Scientist: How does a binder grip a surface made mostly of loops, where acidic and basic side chains lie among aromatic rings? That is the problem posed by this site on bacterial methionine aminopeptidase.

The target sequence is: MTVRNEEDLKALKRVGRITAETLVKMREAAKPGISTKELDRIAHSYFSKFGAKSAPQLMYKFPGNTCISLNTEIAHGIPNDRILKEGDLLNLDVSLELNGYFADTGYTLIVGQDEKGLTKLLDVSSEALKRALSGVRTGQKLNSIGKTIENTAKRNGYKVIRTLCGHGVGKSLHEEPFNICNYYEPRDKRILRSGQVIAVETFVSTGAEDFVEGSDGWTLKTPDGSFTAQFEHSVVVTDFGPIILTAA

The starting minibinder, 91 residues long, is: NLEPLFDFSNMTPKQFIKFKQKFNRVSFFYGEDDPEEVIEEFIKIMKEFFDISGEEELKEELMKLIKEDGMSIDEVADILFKIIQKEMKTR

This is the structural model for those sequences.
Amino acid sequence: MTVRNEEDLKALKRVGRITAETLVKMREAAKPGISTKELDRIAHSYFSKFGAKSAPQLMYKFPGNTCISLNTEIAHGIPNDRILKEGDLLNLDVSLELNGYFADTGYTLIVGQDEKGLTKLLDVSSEALKRALSGVRTGQKLNSIGKTIENTAKRNGYKVIRTLCGHGVGKSLHEEPFNICNYYEPRDKRILRSGQVIAVETFVSTGAEDFVEGSDGWTLKTPDGSFTAQFEHSVVVTDFGPIILTAA
Amino acid sequence: NLEPLFDFSNMTPKQFIKFKQKFNRVSFFYGEDDPEEVIEEFIKIMKEFFDISGEEELKEELMKLIKEDGMSIDEVADILFKIIQKEMKTR
């Protein structure tokens, strides 16, 4: 969407804050011994207090309130009876609807001690998002986001998942621009516009550049046992930089 | 231009996600120098989800967007996804 007035911005800030706070509740509970279904229940218990709804459930009939992906799962993992273990790589992706407005945010963490040596992967993916967001402003080329993410990943010896991307958000979970990719496409002529609402998300990878679909028909996985780290914010484009809707 | 060439009547929300994911793979495999291969792959993916009433006309319109208008795969995808999402909301 494009923010038309102060009412739009207030509504986006409200759903964005609740989305960010929901993610924080899940991160605080993400310890060895908890199931991904219990993390999803904690999320639902929190955001439902404000009348918010799960966006993937509302929009796509996703079989859960939040996407929870473990280890070599990249995204769209279904909350289930799996129990978090020490050293698990955990991705949490929270998307909410409130009063017709949508926000989307994601975070990747290591459960307990870093037994797999993945801390650098997470730091690089988080830094890639920060760098990409620092360049977001009215009149900037949209493809500068993917350029920044790809260069940050490559400089540190990592790949990006080229087939997963950020997107427009605000009146729906996914809207124009539908593809804000993690790589540089010099032929992409799209320009960021004032008031435009987008979800910027990184998919930094230890090896894979693509995904395969899991047997449940939702979960996206690396084909080769690579690990990935995703971080995501929903933002409003302004002349002076982004308004980060999903900061907590 | 493109809207009369598709039948969206049977697409579910889950199928739309799968369609979008498959289109993103074309962006990964797109060579800058082979728009015909890109178009054939787009048509192949679209046939998995839609009935296409004018395949040759659709190829011509997609070729114009890429070659004549200089659109990237991502810009073409934005047009297609917007059309489909609009139809899903009216149902």

Colleague: It has to cover greasy groups without leaving buried charges unpaired. Every structure and outcome here is a computational prediction, and none comes from an assay.

Scientist: What does Asp78 to Leu do, in the binder's fourth helix?

Colleague: It is predicted to be damaging. It trades a charge for hydrocarbon, but neither this design nor the starting one can be placed reliably on the target, so contacts offer no explanation.

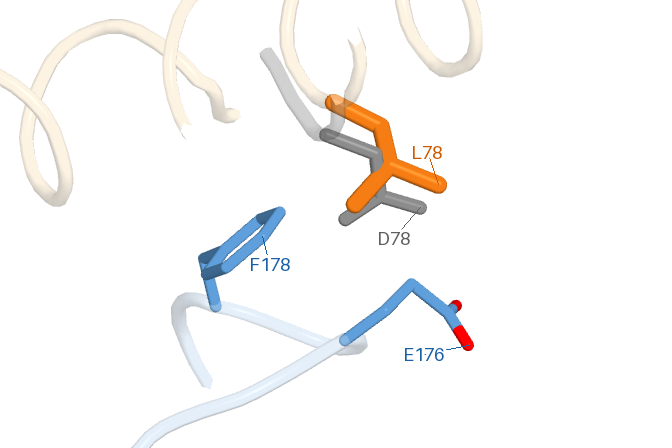
Asp78 to Leu, with the old binder laid onto the new pose, the old side chain gray, the new one orange, and target Glu176 and Phe178 blue. Dashes in these pictures mark polar contacts in a single prediction; a bond that most other predictions lack is treated as absent in the text.

Scientist: And Arg25 to Tyr, in the first helix?

Colleague: That design is less likely to bind than the start, by the model. A ring replaces a flexible cation, and the binding position remains uncertain.

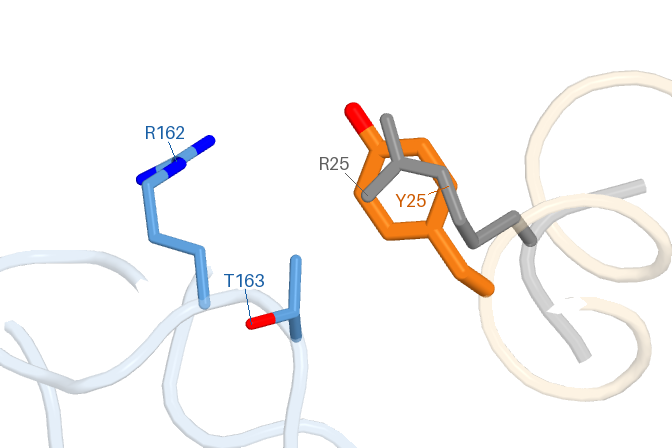
Arg25 to Tyr near target Arg162 and Thr163, with the old binder laid onto the new pose.

Scientist: What about Glu75 to Arg with Phe81 to Tyr, both in the fourth helix?

Colleague: It is predicted to bind more weakly, so the start remains the best design so far. The charge reversal and the added hydroxyl cannot be judged separately, and there is no dependable interface to inspect.

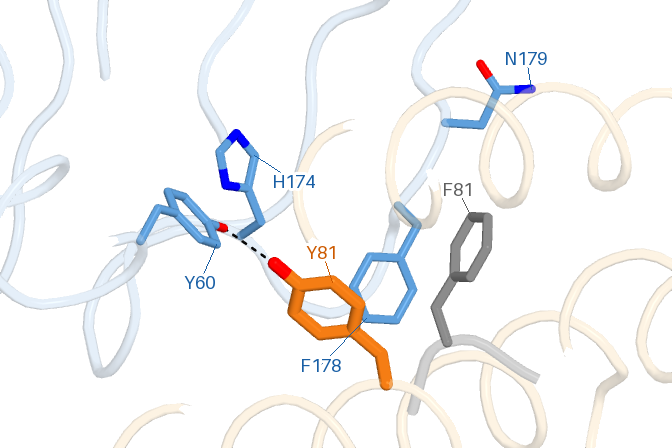
Phe81 to Tyr with target Tyr60, His174, Phe178 and Asn179.

Scientist: How does Gln21 to Val fare, in the first helix?

Colleague: It is predicted to be tolerated, with no real change. Valine rests against target Phe211, but that brings no clear gain, and Gln21 stays.

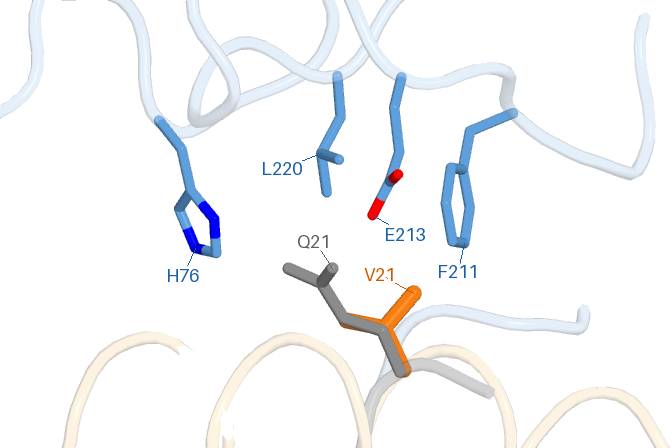
Gln21 to Val with target Phe211, Glu213 and Leu220.

Scientist: And Lys89 to Ala, late in the fourth helix?

Colleague: This replacement is predicted to be advantageous, giving the best design so far. The binder now has a defined position, yet Ala89 makes no lasting contact with the target, so the benefit may be indirect.

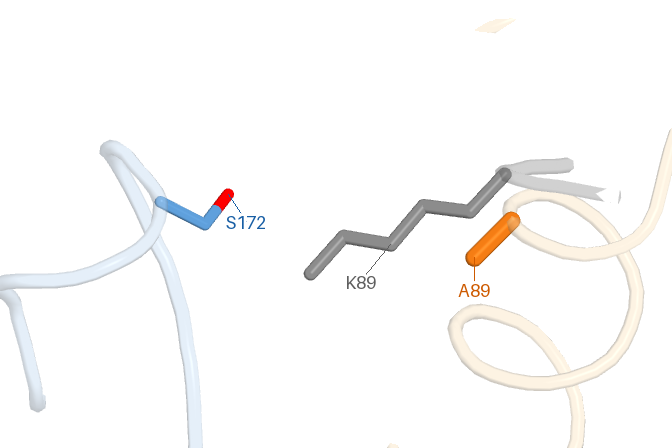
Lys89 to Ala with target Ser172.

Scientist: Building on that, what does Ile73 to Leu do in the same helix?

Colleague: The design is predicted to bind more weakly and is dropped. Ile73 has no steady partner on the target, but with leucine the binder's placement becomes uncertain. Perhaps moving the side chain's branch disturbs the binder's own packing.

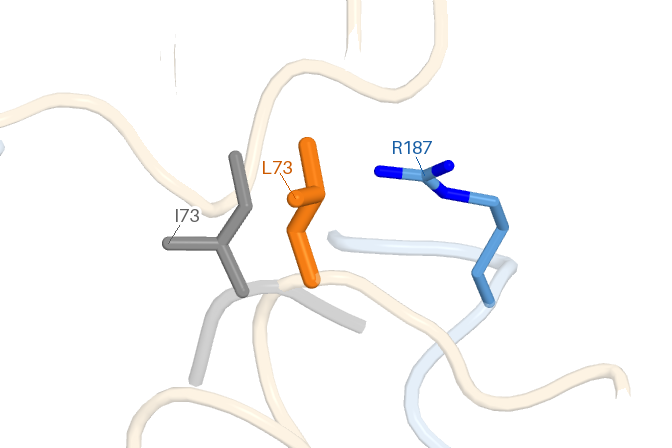
Ile73 to Leu, overlaid on the earlier pose, with target Arg187.

Scientist: What about Asp78 to Tyr?

Colleague: That is predicted to be severely damaging. In the best design so far, Asp78 forms a salt bridge with target Arg190 and a hydrogen bond to the backbone of target Phe178, despite the like charge of target Glu176 nearby. Tyrosine is bulky and neutral, so it probably cannot fill that role, and no reliable arrangement emerges.

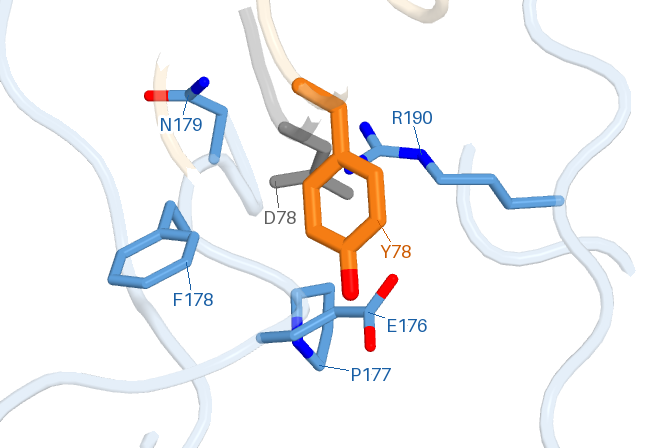
Asp78 to Tyr, overlaid on the earlier pose, with target Glu176, Phe178 and Arg190.

Scientist: Suppose Phe28 to Gln, in the first helix, joins Asp74 to Glu and Asp78 to Trp, in the fourth?

Colleague: That design is far less likely to bind, by the model, and has no settled position. It gives up the ring lying against target Arg162, Thr163 and Glu209, keeps an acid at a position near target Asp188, and removes the charge that pairs with target Arg190. Any of these could contribute, and none is kept.

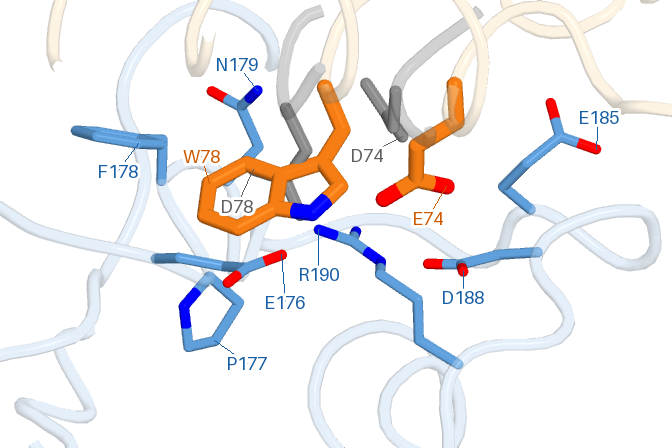
Asp78 to Trp and Asp74 to Glu, overlaid on the earlier pose, with target Phe178, Asp188 and Arg190.

Scientist: And Arg25 to Lys?

Colleague: It is predicted to bind much more tightly and becomes the best design so far. Lysine keeps arginine's interactions with the target: contact with Thr163, a salt bridge to Asp210 and a hydrogen bond to the Phe211 backbone. It also nestles against Asp210 and Phe211, while binder Asp74 gains hydrogen bonds to target Asn179 and Tyr183. Given the tyrosine result, a slim cation seems to suit this spot.

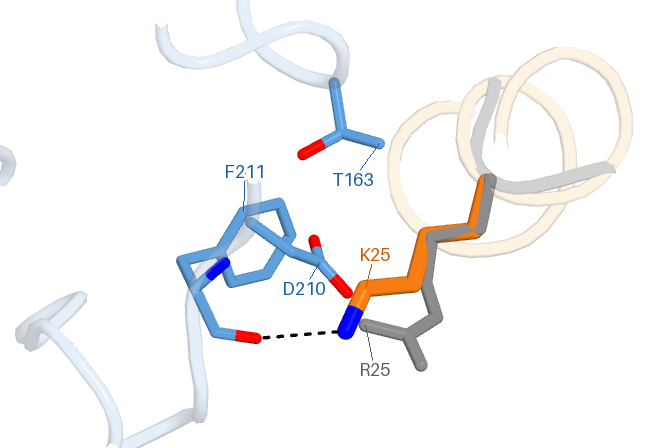
Arg25 to Lys with target Thr163, Asp210 and Phe211.

Scientist: What happens with Asp78 to Asn?

Colleague: The design is predicted to bind far more weakly, so Asp78 stays. Aspartate touches target Pro177 here, besides bonding to Phe178 and Arg190, whereas the asparagine design cannot be placed with confidence. The two side chains are nearly the same size, which suggests that the charge matters.

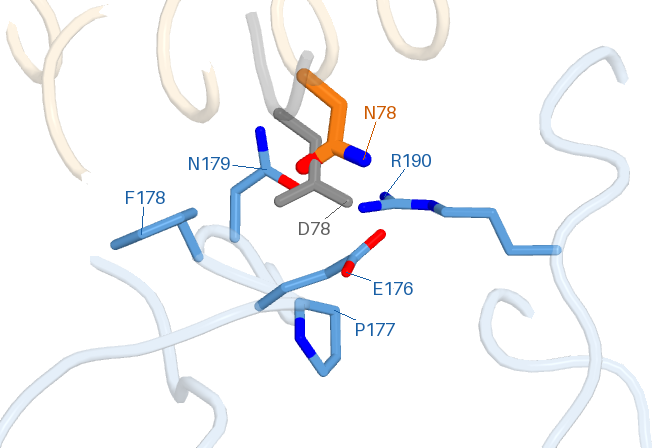
Asp78 to Asn, overlaid on the earlier pose, with target Pro177, Phe178 and Arg190.

Scientist: How about Pro13 to Trp and Phe19 to Leu, in the first helix, with Asp74 to Val?

Colleague: Together they are predicted to be advantageous, and all carry forward. Trp13 reaches target Met59 as well as Tyr60, which proline already touches. Position 19 makes no steady target contact either way. Val74 gives up the hydrogen bonds to target Asn179 and Tyr183, but sits against target Asp188 without a like charge. Relieved repulsion may help, though no replacement is isolated.

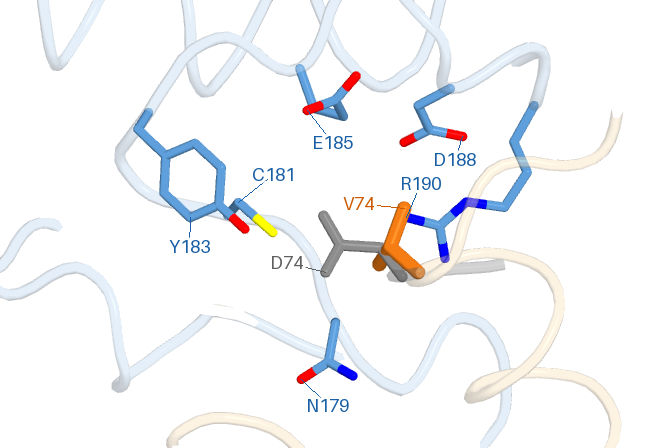
Asp74 to Val with target Asn179, Tyr183 and Asp188.

Scientist: What of Gln21 to Leu and Phe28 to Tyr, with Asp33 to Ala in the following loop?

Colleague: By the model, this design is more likely to bind, making it the best design so far. Leu21 keeps glutamine's contact with target Phe211 and adds target Leu220, which valine does not reach. Tyr28 stays against target Arg162 and Thr163 but leaves Glu209 and Asp210. Ala33 loses a salt bridge to target Arg187, which gains a hydrogen bond with the backbone of binder Gly31. Leucine's wider hydrophobic reach is a plausible contributor, but the credit belongs to the set.

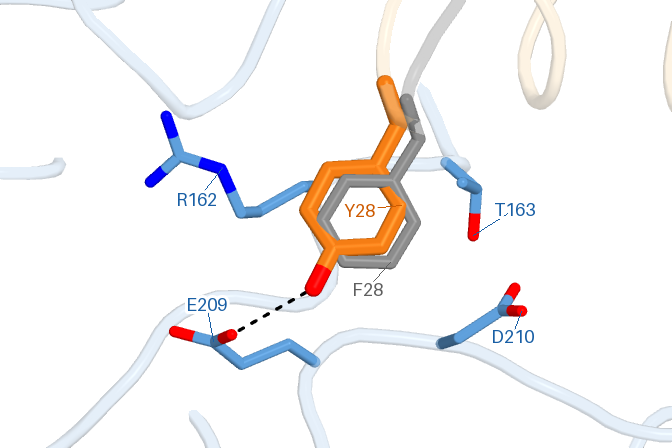
Phe28 to Tyr with target Arg162, Thr163, Glu209 and Asp210.

Scientist: And Glu32 to Asp in that loop, with Asp69 to Gln in the third helix?

Colleague: The pair is predicted to be tolerated, changing little, and is not kept. Glu32 only grazes target Arg187, and Asp32 has no regular contact. Either residue at 69 just brushes target Lys189. Both positions seem peripheral.

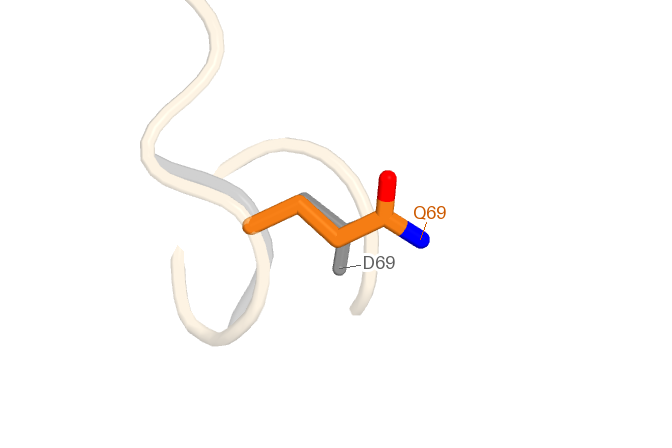
Asp69 to Gln, with no target residue close enough to be drawn.

Scientist: What follows from Gly31 to Arg, in the loop, with Phe81 to Met?

Colleague: The design is predicted to bind more tightly, and both are kept. Position 31 retains its backbone hydrogen bond to target Arg187, and methionine lies against target Phe178 as phenylalanine does, so these contacts do not explain the gain. Elsewhere, binder Tyr28 leaves target Thr163, gaining a hydrogen bond to target Arg162 and contact with target Tyr183, which may contribute.

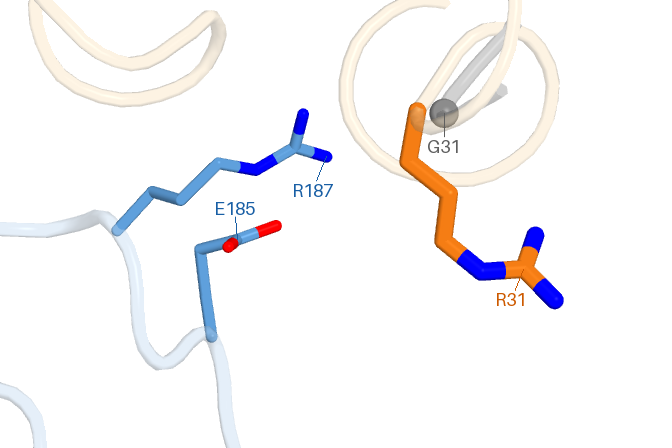
Gly31 to Arg with target Glu185 and Arg187.

Scientist: And Lys18 to Ile, in the first helix?

Colleague: It is predicted to be tolerated, without improvement, so Lys18 stays. Lysine forms a salt bridge with target Glu213 and a hydrogen bond to the backbone of target Gly217, while isoleucine scarcely reaches Glu213. Binder Lys14 picks up the Gly217 bond, possibly compensating.

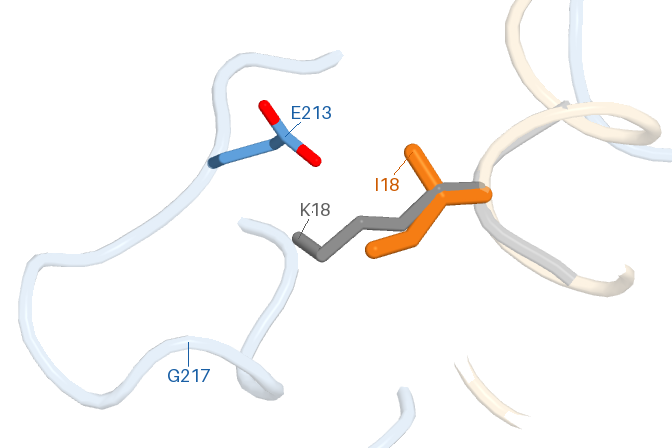
Lys18 to Ile with target Glu213 and Gly217.

Scientist: Which design comes out best overall?

Colleague: The one carrying Trp13, Leu19, Leu21, Lys25, Tyr28, Arg31, Ala33, Val74, Met81 and Ala89. It is predicted to bind far more tightly than the start, with a confidently modelled interface.

Its sequence is: NLEPLFDFSNMTWKQFIKLKLKFNKVSYFYREADPEEVIEEFIKIMKEFFDISGEEELKEELMKLIKEDGMSIVEVADILMKIIQKEMATR

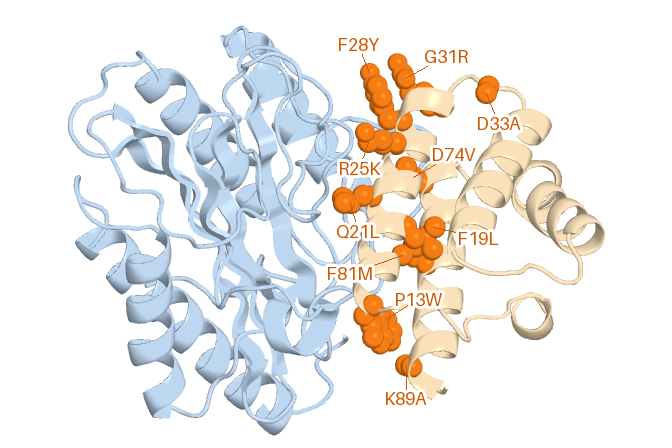
The final complex, with the target pale blue, the binder pale orange and side chains that differ from the start as orange spheres.

Scientist: So what does this target want from a binder?

Colleague: The predictions favor an interface carried by the first and fourth helices. The clearest preferences are lysine at 25, meeting target Asp210 and Phe211, and aspartate at 78, meeting target Arg190 and the Phe178 backbone.

Around these, they favor hydrophobic and aromatic side chains: Trp13 on target Tyr60, Leu21 on target Phe211 and Leu220, Tyr28 on target Arg162 and Tyr183, Met81 on target Phe178, and an uncharged Val74 beside target Asp188. These are less certain, since each arrives with other replacements.

The predictions argue against neutral residues at 78, tyrosine at 25 and leucine at 73. They also caution against valuing every salt bridge alike, since the one at binder position 18 appears dispensable, while every design that removes the charge at 78 is predicted to bind more weakly.